The target is a surface antigen domain-containing protein from Methyloceanibacter sp.

Target sequence: MAAASEGQQLGLSELKARLDQSDRVAAVQALDLALSELGDGVTLVWQRPERGLVGRIKPVSAFRDDKSRVCRHVVYSLALGAYQRQIEGVACREPNGSWSLG

Starting nanobody, numbered sequentially along the chain: EVQLVESGGGVVQPGGSLRLSCAASGSISSDYRMAWYRQAPGKQRELVALIANQIITASADSVKGRFTISRVNAKDTVYLQMNSLRPEDTALYYCYMIEDVGGGEVDYWGQGTLVTVSS

This is the structural model for those sequences.
């Protein structure tokens, strides 16, 4: 079976490559909050001012996948210096309460 | 037990500004998030803005660029600065707090403060 789209995985890999380890800790906290607690059309902003980094997460719709997981369409963006990138993707809630990207 | 008291609502013309305040009192842990919700007549209550800590905030698309949430940690007070107000911003605005109390979360709601934007 095909995994999540290659475009989403490549886009997510590009974003992850821009984050250091402490950025990734902040990003995980921000993702969990946005996907678990915020409604569609609400943009969460998370920042690392000392790095000049601003990330944005916006859930835009919800659906159930073939495994009956609750999934959300999400827009992710990252700004770091001159780098600016926005991608769209899907995140699904796993039975243990975590969110799977891709 | 936590109590939330809102203030700052009122009547203002389109394009005007208001600043809402919400003071939290009582036994408050250091691990909490605060937010503003609003409810217009005939509509469901919706999140306006949330502040979780010094690096994570959120806001609804409908208020992006116009409303700013902030928090003064020493006072357990959250503010909502509302600029460029529009008639569709007319609503009862509620302060909300969710507190992590060792193995669970407890939430609290204020009684609301009315904002009316009319010419």
């Amino acid at each position: 079976m095909a995994a999540a789209s290659e475009g989403q995985q490549l886009g997510l890999s590009e974003l992850k490559a821009r984050l250091d380890q402490s950025d990734r800790v902040a990003a995980v906290q921000a993702l969990d909050l946005a996907l678990s607690e915020l409604g569609d059309g609400v943009t969460l902003v998370w920042q690392r001012p000392e790095r000049g980094l601003v990330g944005r997460i916006k859930p835009v719709s919800a659906f159930r996948d073939d495994k009956s997981r609750v999934c959300r369409h999400v827009v992710y963006s990252l700004a770091l210096g001159a780098y600016q990138r926005q991608i769209e993707g899907v995140a699904c809630r796993e039975p243990n309460g975590s969110w799977s990207l891709g | 037990e936590v109590q939330l008291v809102e203030s700052g609502g009122g009547v203002v013309q389109p394009g005007g500004s208001l600043r809402l305040s919400c003071a939290a009192s009582g036994s408050i842990s250091s691990d909490y998030r605060m937010a503003w919700y609003r409810q217009a007549p005939g509509k469901q209550r919706e999140l306006v803005a949330l502040i979780a800590n010094q690096i994570i905030t959120a806001s609804a698309d409908s208020v992006k660029g116009r409303f700013t949430i902030s928090r003064v940690n020493a006072k357990d007070t959250v503010y909502l600065q509302m600029n460029s107000l529009r008639p569709e911003d007319t609503a009862l605005y509620y302060c909300y707090m969710i507190e992590d109390v060792g193995g669970g979360e407890v939430d609290y709601w204020g009684q609301g403060t009315l904002v009316t934007v009319s010419s």

The structures and binding effects here come from prediction rather than measurement, so treat them as informed guesses.

## Design 1

Q: What does L50W/T57Q do to the starting nanobody?

A: Predicted affinity falls sharply. In the parent sequence, CDR2 residue L50 grazes target L33 and L38, while T57 forms a backbone hydrogen bond with target V45. The variant has no reliable pose. Tryptophan may be too bulky here, but either substitution could be responsible, and neither is kept.

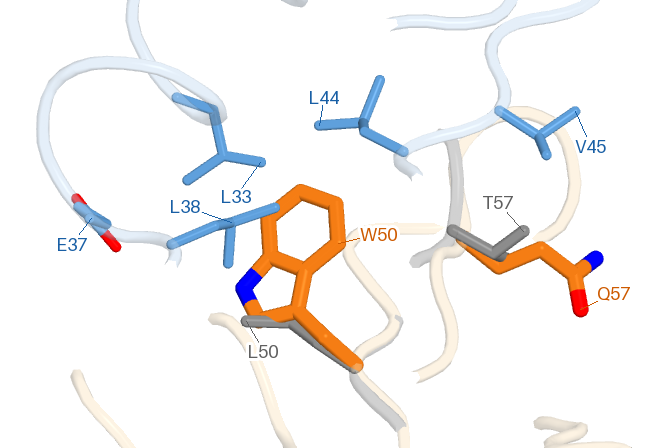
L50W/T57Q laid onto the parent's pose near target L33, L38 and V45, with old side chains gray, new ones orange and target residues blue. Here and below, any dashes link polar atoms that lie close in one sampled model; the discussion ignores those that don't recur across predictions.

## Design 2

Q: How does the nanobody fare with I56R/E105Q?

A: There is a large fall in predicted affinity. Binder I56 in CDR2 rests against target Q29, A30 and L44, and E105 in CDR3 lies near the like-charged target E37. Glutamine should ease that repulsion, but arginine brings a charge to a largely nonpolar patch, which may cost more. The variant cannot be placed with confidence, and the parent sequence stays.

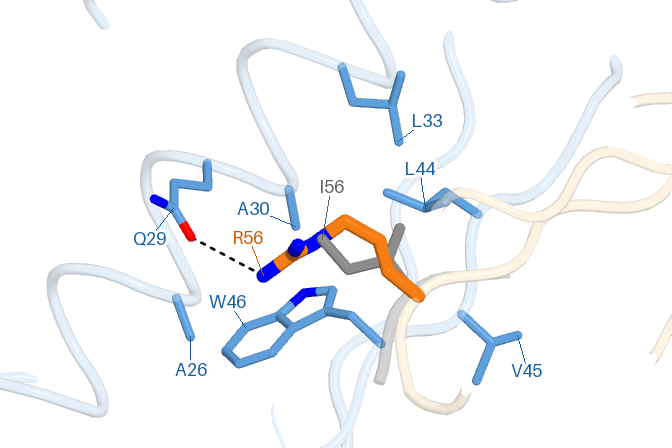
I56R beside target Q29, A30 and L44.

## Design 3

Q: What follows from R33E/S59F?

A: Predicted affinity drops steeply, so both are discarded. The parent's CDR1 residue R33 lies against target L33 and forms a salt bridge with target E37, while its S59 in CDR2 bonds to the backbone of target T43. No dependable pose emerges. Glutamate would turn attraction to E37 into repulsion, though the bulky phenylalanine may also contribute.

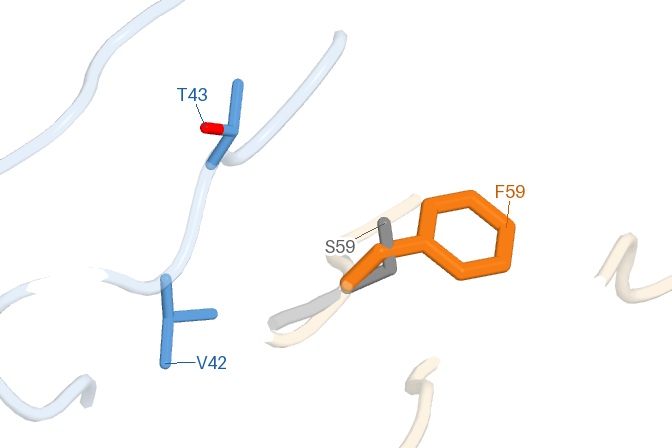
S59F beside target V42 and T43.

## Design 4

Q: What is the effect of I56M/T57R?

A: This pair lowers predicted affinity greatly and is dropped. Binder M56 touches target A26, Q29, A30 and W46, losing the L44 contact that isoleucine had. Binder R57 makes its backbone hydrogen bond with target Q47 instead of V45. That suggests CDR2 has slipped along the target's strand into a less favorable alignment.

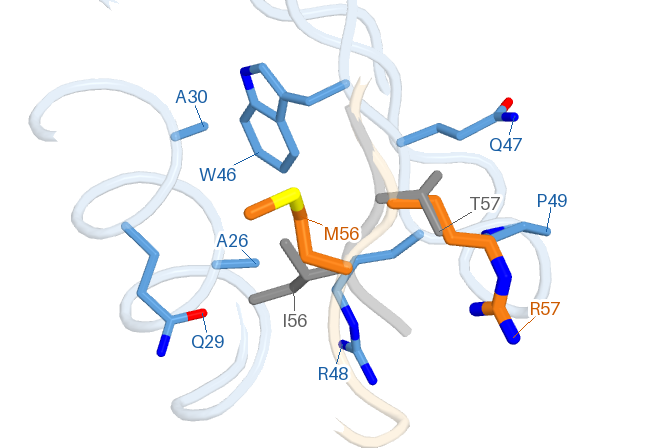
I56M/T57R near target A26, Q29, A30, W46 and Q47, with the old binder laid onto the new pose.

## Design 5

Q: How does I55L/A58V compare with the parent sequence?

A: Its predicted affinity is far lower. In the parent's CDR2, I55 leans on target Q47 and bonds to its backbone, and A58 sits against target L44. Both substitutions are chemically mild, yet the pose becomes uncertain. There may be too little room for valine at 58, although leucine is not tested separately. Neither carries forward.

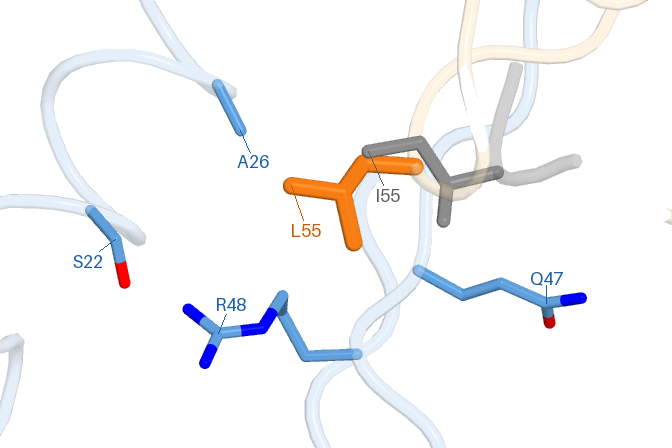
I55L beside target A26, Q47 and R48.

## Design 6

Q: What happens with T57W/S59T?

A: Predicted affinity falls, and the parent sequence is retained. Both binder positions keep their backbone hydrogen bonds, to target V45 and T43 respectively, and W57 adds packing against target V45 and Q47. However, binder I56 loses touch with target A30. Extra contact along the strand may not make up for a looser fit against the helix.

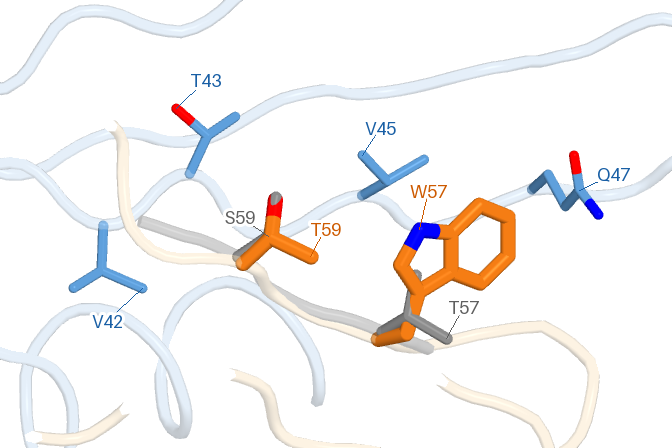
T57W/S59T beside target T43, V45 and Q47.

## Design 7

Q: Where does T57G/S59N take predicted affinity?

A: It falls, so the pair is set aside. Binder G57 and N59 only brush the target strand, without the backbone bonds to V45 and T43. The nanobody shifts: its Y37 gains a hydrogen bond to target E37, and its L47 and L50 meet target L38 and L33. Meanwhile it loses the R33 salt bridge, the I55 backbone bond and the I56 contact with target A30. Glycine is a poor strand former and may loosen the pairing.

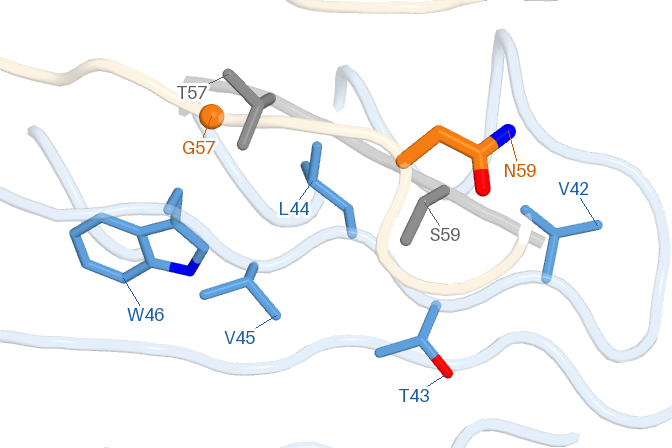
T57G/S59N beside target V42, T43, L44, V45 and W46.

## Design 8

Q: What does I55N/T57I do?

A: Predicted affinity rises, and this design becomes the parent sequence. Binder N55 retains the backbone bond and packing with target Q47, adds a further hydrogen bond to it and reaches target P49. Binder I57 keeps the backbone bond to target V45. Elsewhere, binder A58 gains contact with target L38, while I56 loses target A30. The amide plausibly suits the polar Q47, and β-branched isoleucine favors a strand, but their contributions cannot be separated.

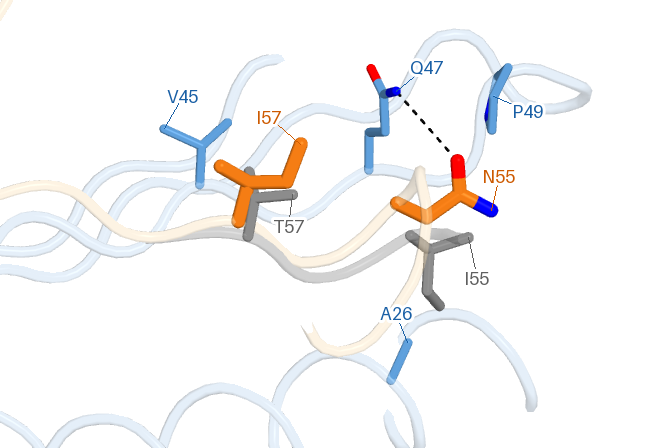
I55N/T57I beside target V45, Q47 and P49.

## Design 9

Q: What comes of adding R33T/S59E?

A: Predicted affinity falls a long way, and neither substitution is kept. Binder T33 makes no lasting contact, giving up arginine's packing on target L33 and salt bridge to E37. Binder E59 still bonds to the backbone of target T43, though framework D61 no longer rests on target G41. Losing the long, positive arginine is a likely cause.

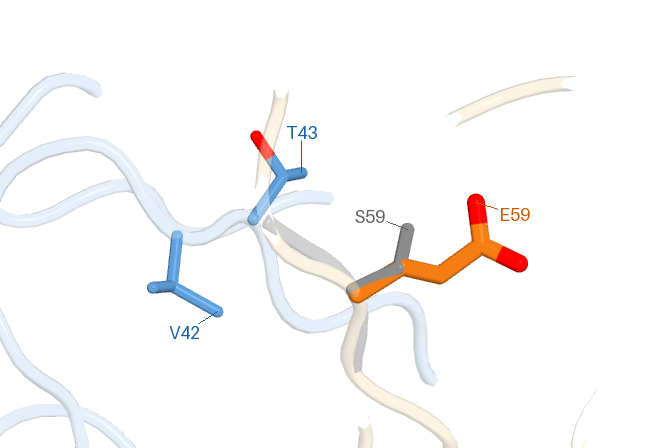
S59E beside target V42 and T43.

## Design 10

Q: How does the nanobody respond to I56M/G104R?

A: Its predicted affinity rises, making this the new parent sequence. Binder I56 was packed only against target L44, whereas M56 also reaches A30, L33 and W46. Flexible, nonpolar methionine appears to fill the space between the target's helix and strand. CDR3 position 104 has no persistent contact before or after, so methionine is the likelier contributor, though an indirect effect of R104 is possible. The same I56M accompanies a large fall in design 4, so its neighbors probably matter.

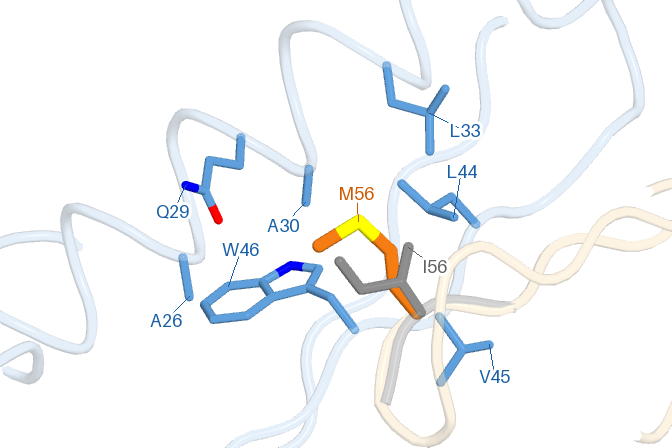
I56M among target A30, L33, L44 and W46.

## Design 11

Q: What is the result of L50V/A58I?

A: A large fall in predicted affinity leaves the parent sequence in place. Binder V50 now presses on target L33, which leucine only grazed. Where A58 touched target L38 and L44, I58 meets A30, L33, L44 and W46, the patch M56 held in the parent. The nanobody moves, with M56 reaching target A26 and R48 and framework L47 meeting target L33. Binder R33 loses its packing and salt bridge, and N55 its backbone bond. The larger residue at 58 may force this rearrangement.

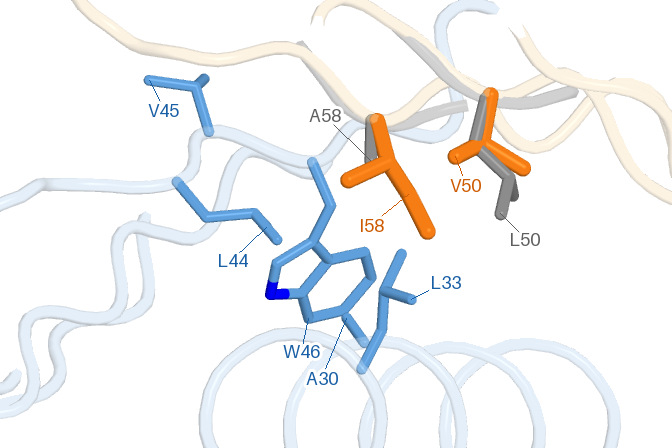
L50V/A58I near target A30, L33, L44 and W46, with the old binder laid onto the new pose.

## Design 12

Q: How does A58P/S59Q fare?

A: Predicted affinity falls heavily, and the pair is dropped. The parent's A58 nestles against target L38 and L44, next to the backbone bond from S59 to target T43. The variant finds no trustworthy pose. Proline restricts the backbone and lacks an amide hydrogen, so it could distort the paired strand.

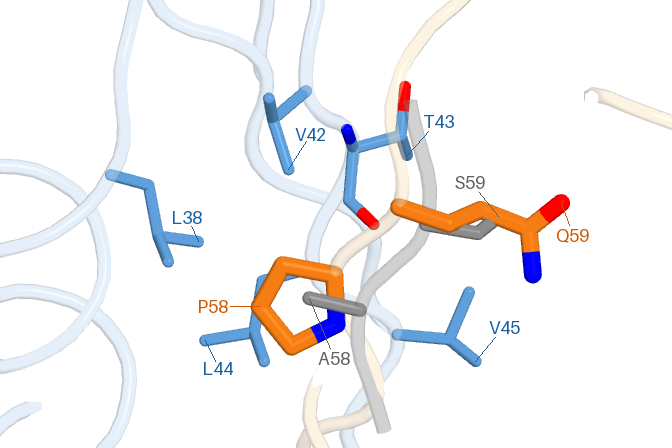
A58P/S59Q laid onto the parent's pose near target L38, T43 and L44.

## Design 13

Q: What does Q54P/I98L do to predicted affinity?

A: It stays about level, so the parent sequence stands. CDR2 position 54 only skims target Q47 as either glutamine or proline. In CDR3, L98 brushes target E37, where isoleucine had no stable contact. Both positions are peripheral, which probably explains the tolerance.

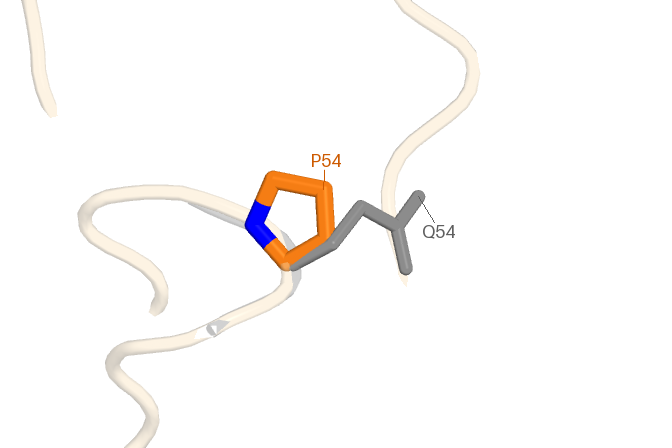
Q54P, with no target residue close enough to be drawn.

## Design 14

Q: What is the effect of S29D/E105Y?

A: Predicted affinity is essentially unchanged, and neither is adopted. CDR1 position 29 makes no sustained contact as serine or aspartate. Binder Y105 removes the like charge near target E37 but forms no lasting contact of its own. That repulsion seems to cost little.

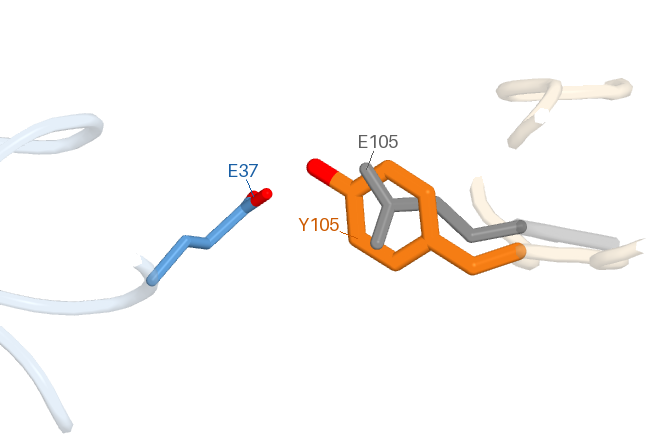
E105Y near target E37.

## Design 15

Q: What happens with N55Y/A58D?

A: Predicted affinity plunges, and the parent sequence remains. Its N55 contacts target Q47 and P49, and its A58 contacts target L38 and L44, but the variant has no convincing pose. Aspartate would put a charge against those leucines, which is probably costly. This design alone cannot rule out the tyrosine.

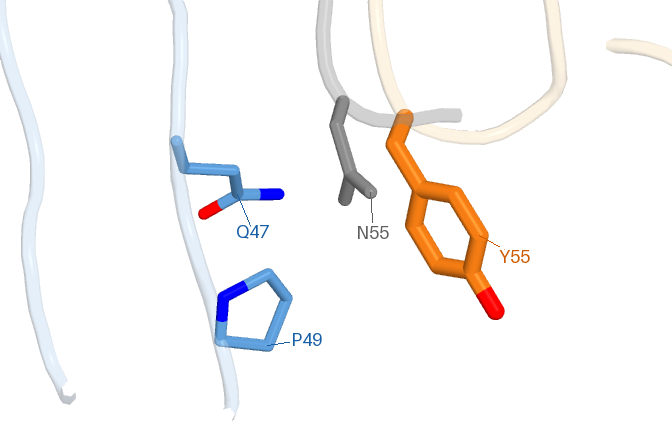
N55Y laid onto the parent's pose beside target Q47 and P49.

## Design 16

Q: How does A58Q/S59V compare with the parent sequence?

A: It is far lower in predicted affinity and is discarded. With no reliable pose, neither the packing of binder 58 on target L38 and L44 nor the bond from binder 59 to target T43 can be confirmed. Glutamine is longer and more polar than alanine. Like the other replacements at 58, it may not fit, though valine could share the blame.

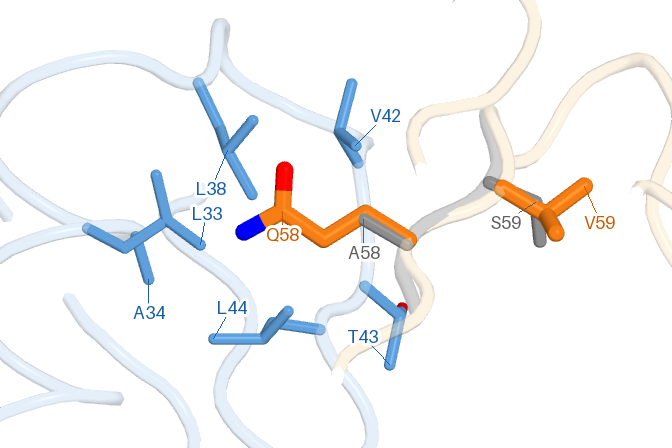
A58Q/S59V laid onto the parent's pose near target L38, T43 and L44.

## Design 17

Q: What follows from N55Y/S59G?

A: Predicted affinity holds about steady, and the parent sequence is kept. Binder Y55 preserves the backbone bond to target Q47 and the packing on Q47 and P49. Binder G59 still bonds to target T43, an interaction that needs no side chain. Since tyrosine is tolerated here, A58D is the likelier cause of the fall in design 15.

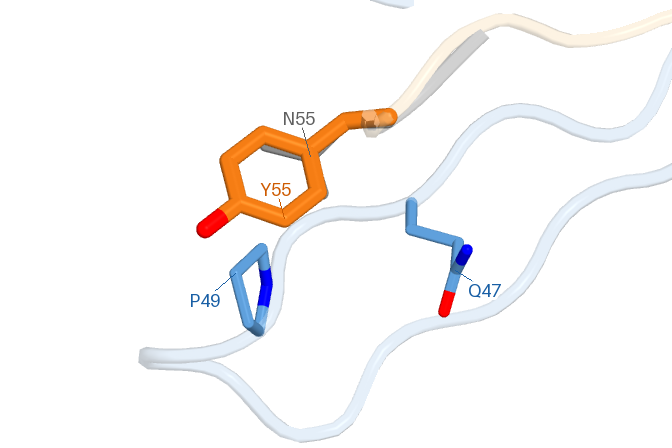
N55Y beside target Q47 and P49.

## Design 18

Q: What does N55S/S59D do?

A: Predicted affinity falls, so neither carries forward. Binder S55 keeps its backbone bond and packing with target Q47 but, unlike asparagine or tyrosine, misses P49. Binder D59 retains the bond to target T43. The lost P49 contact may matter, as may the new charge at 59.

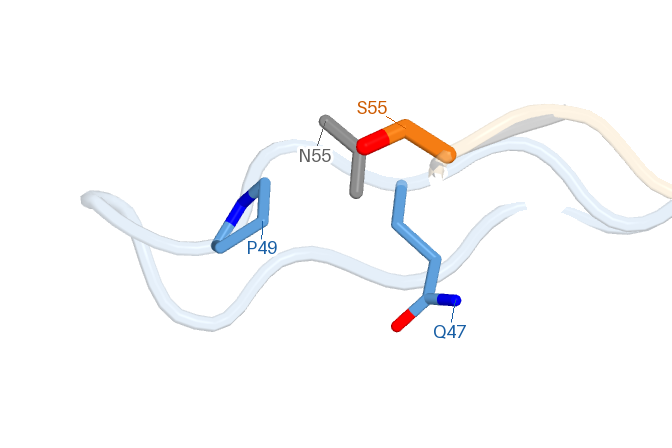
N55S beside target Q47 and P49.

## Design 19

Q: What comes of A52Q/I98L?

A: Predicted affinity hardly moves, and the parent sequence stays. CDR2 position 52 only grazes target L33 as alanine or glutamine, and binder 98 has no consistent contact as isoleucine or leucine. Neither appears to bear much of the interface.

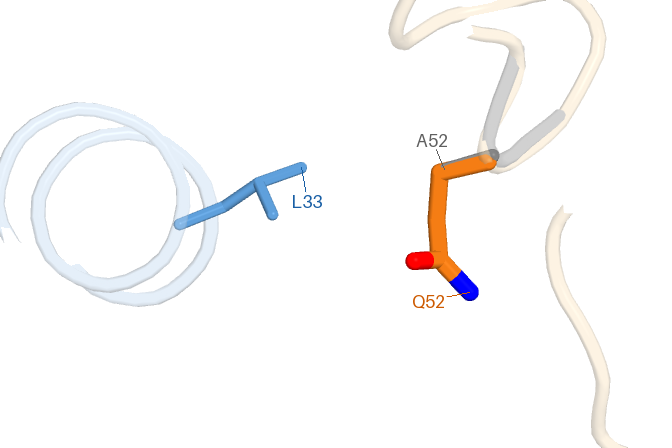
A52Q near target L33.

## The best design and its lessons

Design 10 is the best overall, carrying I55N/I56M/T57I/G104R. Its predicted affinity is far above that of the starting nanobody, and its interface is modelled with confidence.

Final sequence: EVQLVESGGGVVQPGGSLRLSCAASGSISSDYRMAWYRQAPGKQRELVALIANQNMIASADSVKGRFTISRVNAKDTVYLQMNSLRPEDTALYYCYMIEDVGGREVDYWGQGTLVTVSS

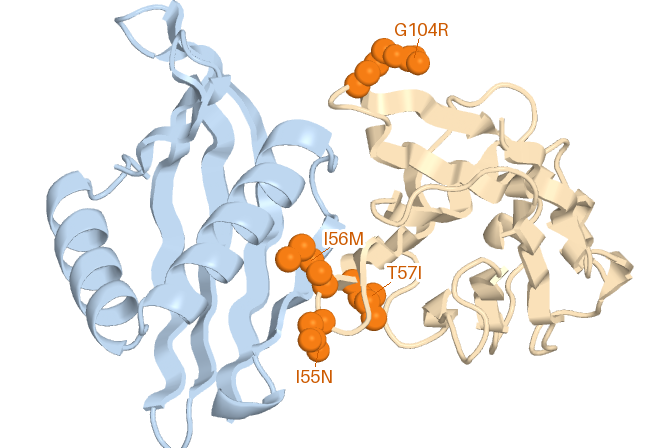
The whole final complex, with the target pale blue, the binder pale orange and side chains that differ from the start as orange spheres.

The predictions favor a CDR2 that pairs with the target's strand, with backbone bonds from binder 55, 57 and 59 to target Q47, V45 and T43. Framework D61 extends the pairing to target G41 and forms a salt bridge with target K58, while framework L47 rests on target V42. Neither framework position is varied.

On the binder, the favored side chains are asparagine or tyrosine at 55, reaching target P49, and strand-forming isoleucine at 57. Flexible, nonpolar methionine suits 56, against target A30, L33, L44 and W46. Position 58 appears to need a small alanine against target L38 and L44, and 59 does best as serine or glycine. Arginine at 33 supplies the positive partner for target E37.

Because substitutions come in pairs, most single-position preferences are inferences. With that caution, the predictions argue against replacing binder R33 or L50, enlarging 58 or 59, putting charge into 56 through 59, or gaining contacts at the expense of the strand's alignment.